# Fitting a helical minibinder to a lipoyl-binding domain

How does a protein grip a surface where a small nonpolar patch lies among charged, mostly acidic side chains? Covering the patch displaces water, but the polar groups nearby need new partners for any water they lose. That is the problem posed by this target, a lipoyl-binding domain-containing protein from Halobacteria.

Target sequence: MSDEIVAVESETVWPADSDDVEEAIVSSWFVREGTAVTEGDPIAEIQIEKVSLDVPAPATGEIHELLVDEQGEFERGDTLARISTDQ

Starting minibinder, 94 residues: SPSLPDREDLREIAERLERLREAAGRGEYYDEEFEELFRRQLEVFRRYGEGEFIEKAYRHFARKIEEARGDPEALRKVYRTKMRLFRNYAIALQ

Structure prediction before any mutation:
Amino acid sequence: MSDEIVAVESETVWPADSDDVEEAIVSSWFVREGTAVTEGDPIAEIQIEKVSLDVPAPATGEIHELLVDEQGEFERGDTLARISTDQ
Amino acid sequence: SPSLPDREDLREIAERLERLREAAGRGEYYDEEFEELFRRQLEVFRRYGEGEFIEKAYRHFARKIEEARGDPEALRKVYRTKMRLFRNYAIALQ
């Protein structure tokens, strides 16, 4: 079974009407490294200025790595997590 | 790694959560049973430093359920996802 890594990219979840905002915070993680997830599952909540939104899992697999601490800041374009897929 | 009694508790919790996931697929929501399972799961998770994690997940899904009220398909999906993820948390802690 070949493991592939799918990155959770902040760019893919950035709201269209927040183009001039460059920073956000991971307000909560709803997964740990090792948690099994299905595509679409909420894995985090992030806050961009006054807006909170869910980050969905981009693939079915297992959380391999979380790259931003809870309450940690990140910039638009940063990778938030990595998922190990088992196709 | 959790103690043997704790692993046995988590295994039972996971089995019951799977039954709740199946019921949610039929639109049958057993909130009182979930609340009992959550209290048991939280007790175990606190012993291993994961109490805040599981409580935040709990509150998140409580919000998603309220947002989905009035849309039966969305509500079913949120309940199924909630049961699956809480089951997966129990498995992963082991």

Every structure and binding effect described here is computed, not measured.

The binder uses helices 3 and 4. On helix 3, Phe53, His60 and Phe61 cover the patch around the target's Phe30 and Pro42, flanked by salt bridges. Helix 4 meets the target's loop residues from Phe30 to Asp41. Each variant mutates the working design, meaning the best binder so far, and is compared with it.

## Helix 3 and the outlying helix 1

Q: What does Asp9Glu/Phe53Arg do?

A: Predicted affinity decreases. The binder's Phe53 originally rests against target residues Phe30, Val31 and Arg32, while its Asp9, on helix 1, has no lasting contact. The variant cannot be placed reliably on the target, and this pair alone does not separate the two effects.

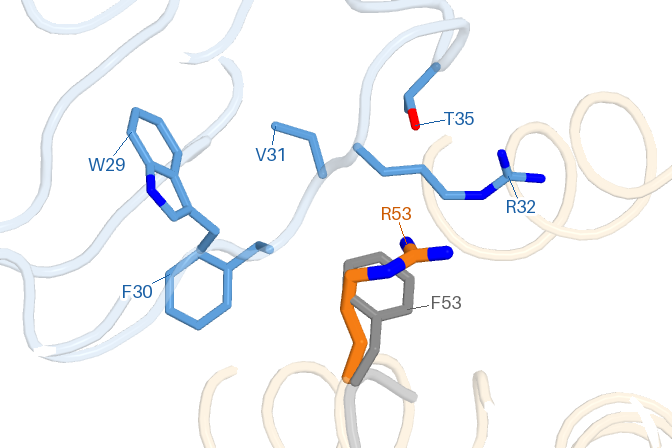
Phe53Arg, with the old side chain in gray, the new one in orange, and target residues including Phe30, Val31 and Arg32 in blue. Here and below, any dashes link polar atoms that lie close in one sampled model; some don't hold up in repeat predictions, and the text doesn't count them.

Q: How does His60Val fare?

A: It underperforms in silico. Histidine touches the target's Phe30 and Pro42 and hydrogen-bonds to its Asp54. Valine, short and nonpolar, keeps only Phe30, which probably explains the decline. Elsewhere, binder Thr81 meets target Pro42, and binder Leu85 leaves target Asp41.

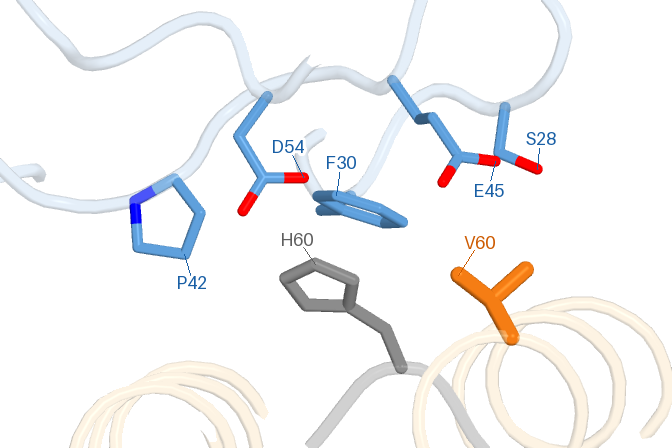
His60Val beside target Phe30, Pro42 and Asp54.

Q: What about Phe53Arg alone?

A: It comes out behind in the prediction, with no dependable binding geometry. A flexible, charged chain seems a poor substitute for a flat ring against the target's Phe30, Val31 and Arg32.

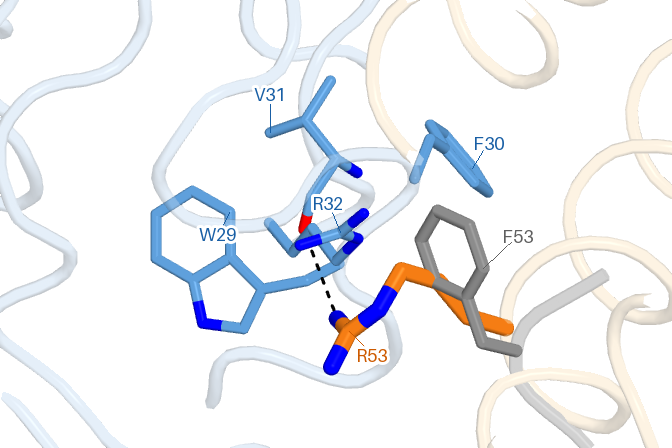
Phe53Arg with target Trp29, Phe30, Val31 and Arg32.

Q: What happens with His60Arg?

A: Predicted affinity is lower. Arginine could in principle pair with target Asp54, histidine's hydrogen-bond partner, but no convincing complex emerges. It may fit less well than a ring over target Phe30 and Pro42.

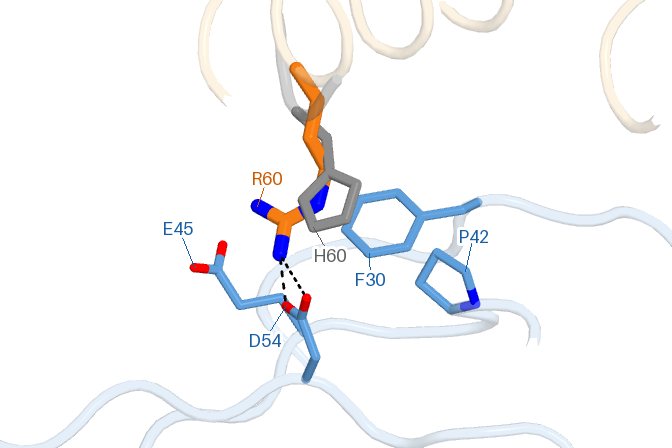
His60Arg near target Phe30, Pro42, Glu45 and Asp54.

Q: Does the charge reversal Glu12Arg matter?

A: Predicted affinity is essentially unchanged, and the mutation is not kept. Neither side chain engages the target steadily from helix 1, although binder Phe61 loses touch with target Pro42.

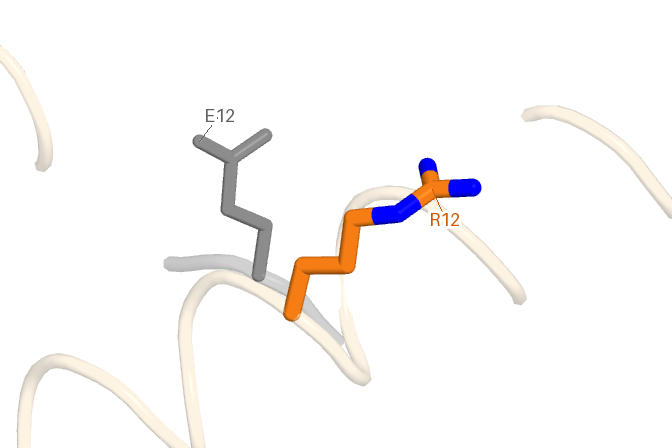
Glu12Arg, with no target residue near enough to draw.

## Across helices 3 and 4

Q: What is the effect of Lys64Arg/Leu85Asn?

A: Predicted affinity decreases sharply. Beforehand, Lys64 on binder helix 3 forms a salt bridge with target Asp54, and Leu85 on helix 4 leans against target Asp41. Afterward, the binder's placement is uncertain. Arginine preserves a charge while asparagine makes a nonpolar position polar, but neither can be singled out.

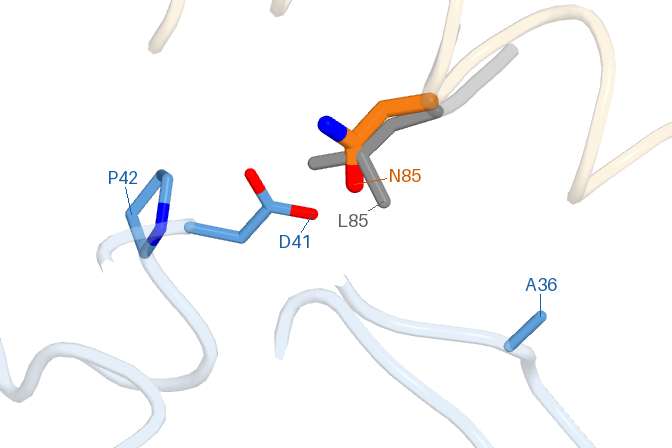
Leu85Asn near target Ala36, Asp41 and Pro42.

Q: How does Phe53Asp compare?

A: It underperforms in silico. An acid might complement the target's Arg32, yet the model settles on no clear arrangement. With both charges unfavorable here, losing the ring's contact with target Phe30, Val31 and Arg32 is the likely common cause.

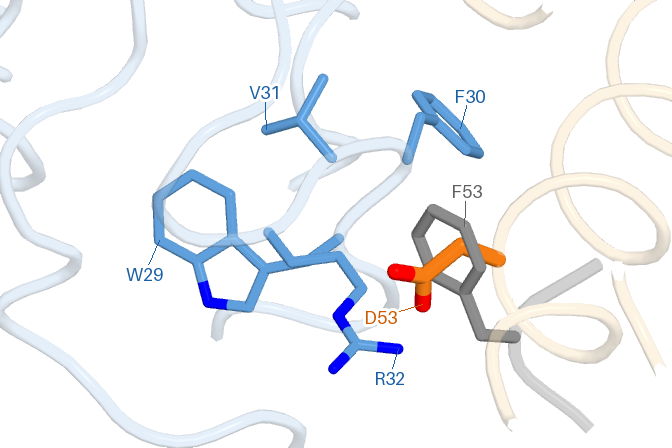
Phe53Asp beside target Phe30, Val31 and Arg32.

Q: Where does Leu85Tyr land?

A: Behind the working design in the prediction. Leucine sits against target Asp41, whereas the tyrosine variant has no trustworthy placement. The longer, rigid side chain may be hard to accommodate.

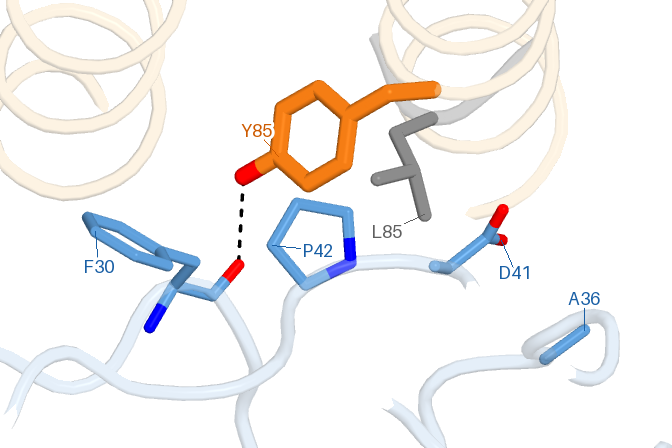
Leu85Tyr among target Phe30, Ala36, Asp41 and Pro42.

Q: What follows from Ala57Trp?

A: The modelled interface deteriorates. Alanine on helix 3 only grazes the target's Phe30, and with tryptophan the docking becomes uncertain. There is probably too little room for an indole ring.

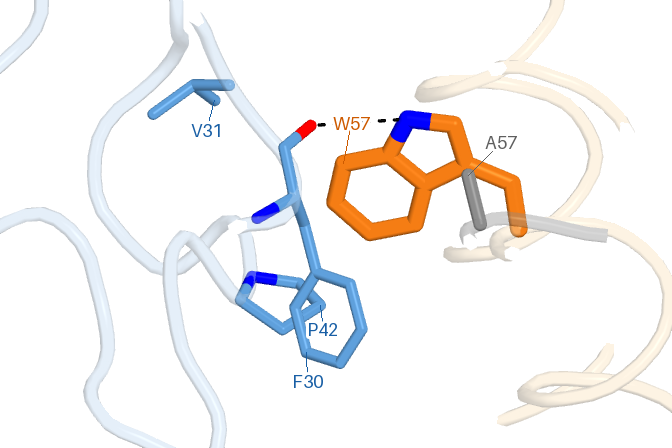
Ala57Trp near target Phe30, Val31 and Pro42.

Q: And Leu85Arg?

A: Predicted affinity is much lower. Although leucine's neighbor is the target's acidic Asp41, arginine yields no well-defined complex. Together with the asparagine and tyrosine variants, this suggests that the position suits a moderately sized nonpolar residue.

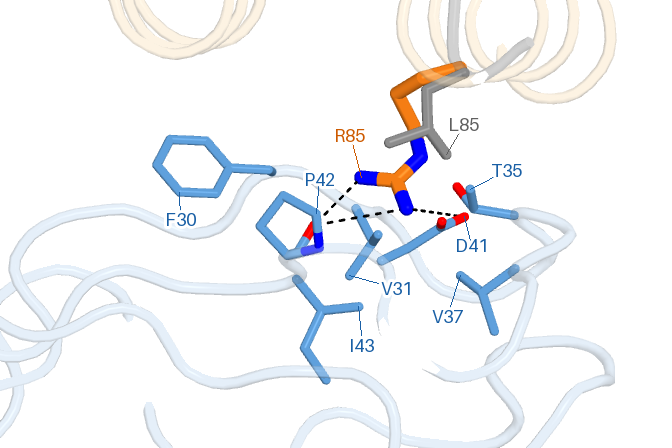
Leu85Arg with target residues including Phe30, Asp41 and Pro42.

Q: What does Arg84Pro change?

A: Predicted affinity decreases. Arginine lies against target Thr38, hydrogen-bonds to it and forms a salt bridge with target Asp41. Proline can supply neither polar interaction and may also distort helix 4, though the variant's geometry is too uncertain to tell.

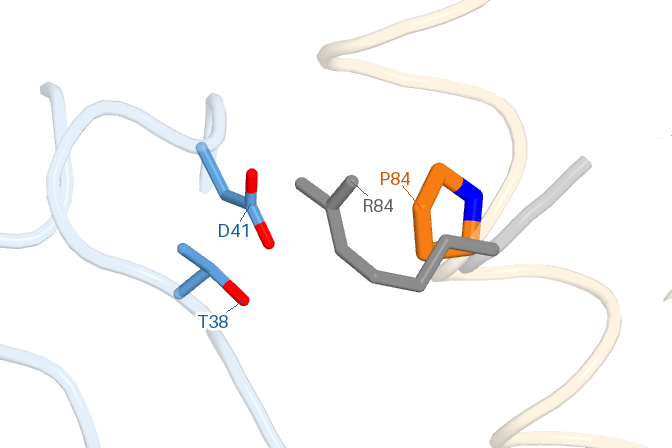
Arg84Pro laid onto the earlier design's pose, beside target Thr38 and Asp41.

## Around the target's Phe30

Q: How does His60Tyr fare?

A: Predicted affinity increases greatly, and this variant becomes the working design. Tyrosine keeps histidine's contacts with target Phe30 and Pro42 and the hydrogen bond to target Asp54, and now also rests against that aspartate. Its longer, hydroxyl-tipped ring appears well suited to spanning the nonpolar patch and its acidic edge.

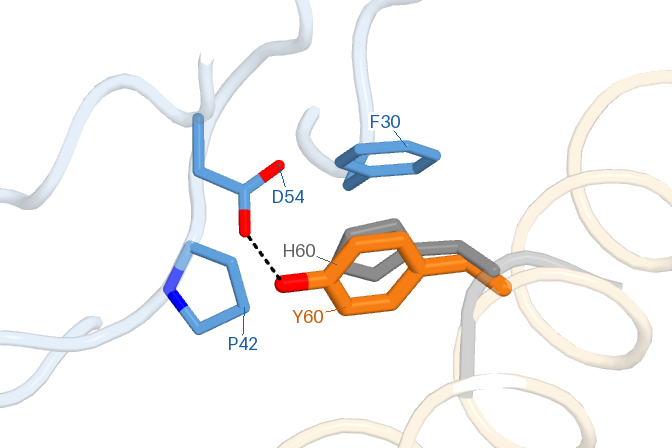
His60Tyr with target Phe30, Pro42 and Asp54.

Q: With binder Tyr60 in place, what does Ala57Leu do?

A: The modelled interface deteriorates markedly. Leucine makes fuller contact with target Phe30 than alanine does, but binder Tyr89 stops resting on that residue. As with tryptophan, extra bulk may crowd the surrounding fit.

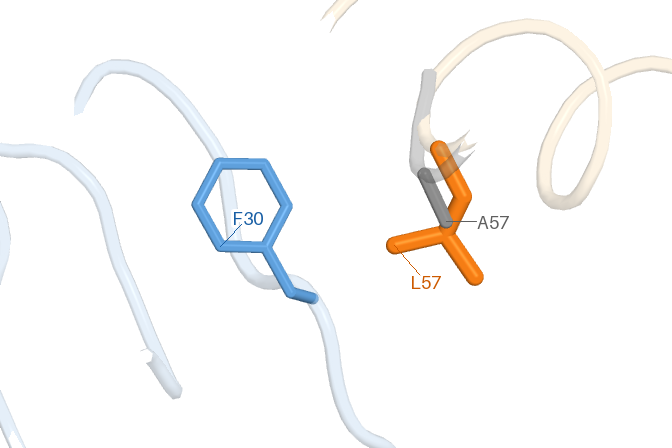
Ala57Leu next to target Phe30.

Q: What comes of Tyr60His/Ala90Ile?

A: It falls far behind in the prediction. Histidine retains target Phe30 and Pro42 but here loses tyrosine's hold on target Asp54. Binder position 90, on helix 4, has no persistent target contact either way. The reversion is the likelier cause, though isoleucine may contribute.

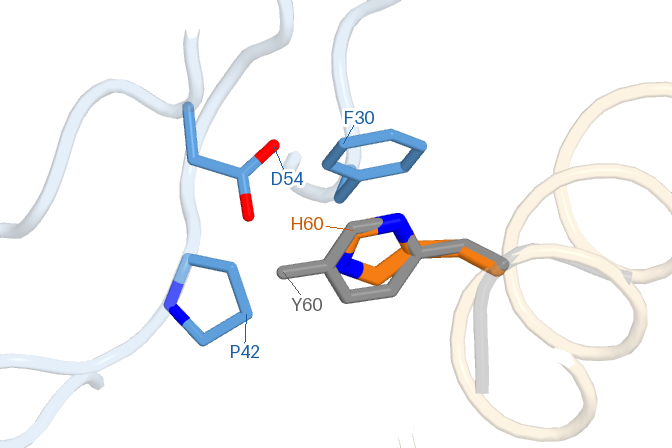
Tyr60His facing target Phe30, Pro42 and Asp54.

Q: How does Phe53Met compare?

A: Predicted affinity is lower. Methionine reaches the same target residues, Phe30, Val31 and Arg32, while binder Leu85 parts from target Asp41 and Pro42. Nonpolar character alone seems insufficient, so the ring's shape and rigidity may matter too.

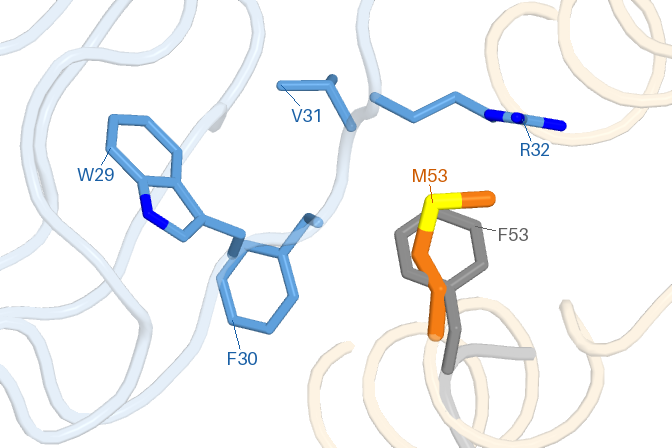
Phe53Met beside target Phe30, Val31 and Arg32.

Q: What happens with Lys77Glu/Tyr89Ser?

A: It outperforms the working design in silico, and both helix 4 mutations are carried forward. Tyrosine touches target Phe30 and Thr35 and hydrogen-bonds to the Phe30 backbone, whereas serine only brushes the two residues. Binder position 77 has no steady target contact before or after.

Meanwhile, binder Thr81 and Ala92 gain contacts with target Pro42 and Thr35, respectively, and binder Leu85 leaves target Asp41 and Pro42. Helix 4 may be settling differently, but the contacts do not clearly explain the gain, and neither mutation can be credited alone.

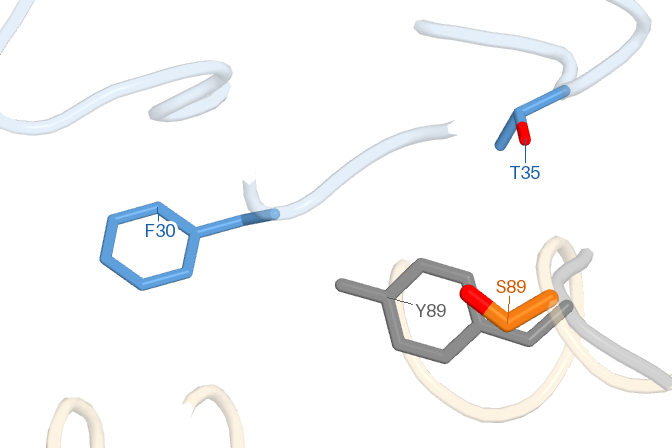
Tyr89Ser near target Phe30 and Thr35.

Q: What does Tyr60Gln do?

A: Predicted affinity decreases steeply. Glutamine still touches target Phe30 and hydrogen-bonds to target Glu45, but gives up the target's Pro42 and Asp54. Binder Phe61 also loses Pro42. A different hydrogen bond apparently cannot replace what tyrosine provides.

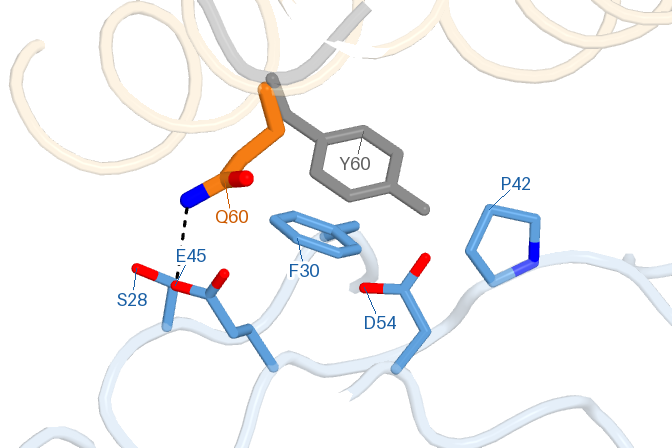
Tyr60Gln among target Phe30, Pro42, Glu45 and Asp54.

## The whole interface

The best design carries His60Tyr/Lys77Glu/Tyr89Ser and comes out far ahead of the start in the prediction, with a confidently modelled interface.

Final sequence: SPSLPDREDLREIAERLERLREAAGRGEYYDEEFEELFRRQLEVFRRYGEGEFIEKAYRYFARKIEEARGDPEALREVYRTKMRLFRNSAIALQ

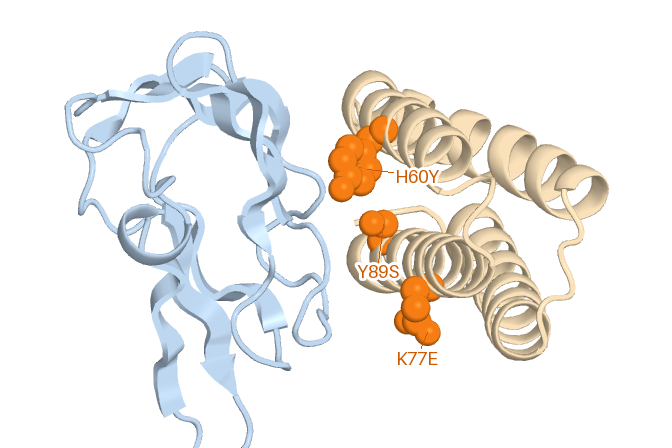
The final complex, with the target in pale blue, the binder in pale orange and side chains that differ from the start as orange spheres.

The predictions favor an aromatic center on binder helix 3: Phe53 against target residues 30 to 32, Phe61 on target Pro42, and Tyr60 reaching from target Phe30 and Pro42 to Asp54. Around it, binder Glu50, Lys56, Arg63 and Lys64 pair with target Arg32, Glu70, Glu45 and Asp54, respectively, although no variant isolates these salt bridges.

On helix 4, the favored design uses Arg84 to engage target Thr38 and Asp41, and Asn88 to hydrogen-bond to the backbone of target Ala36. The binder's small Thr81 and Ala92 fit against target Pro42 and Thr35. Its Ser89 and Glu77 are supported only as a pair, and leucine remains preferred at 85 despite losing its direct contacts.

In the binder, the predictions argue against bulk at 57, a charged or flexible replacement at 53, proline at 84, and polar or larger residues at 85. At position 60, they favor tyrosine, with its ring and hydrogen-bonding tip, over every alternative tried.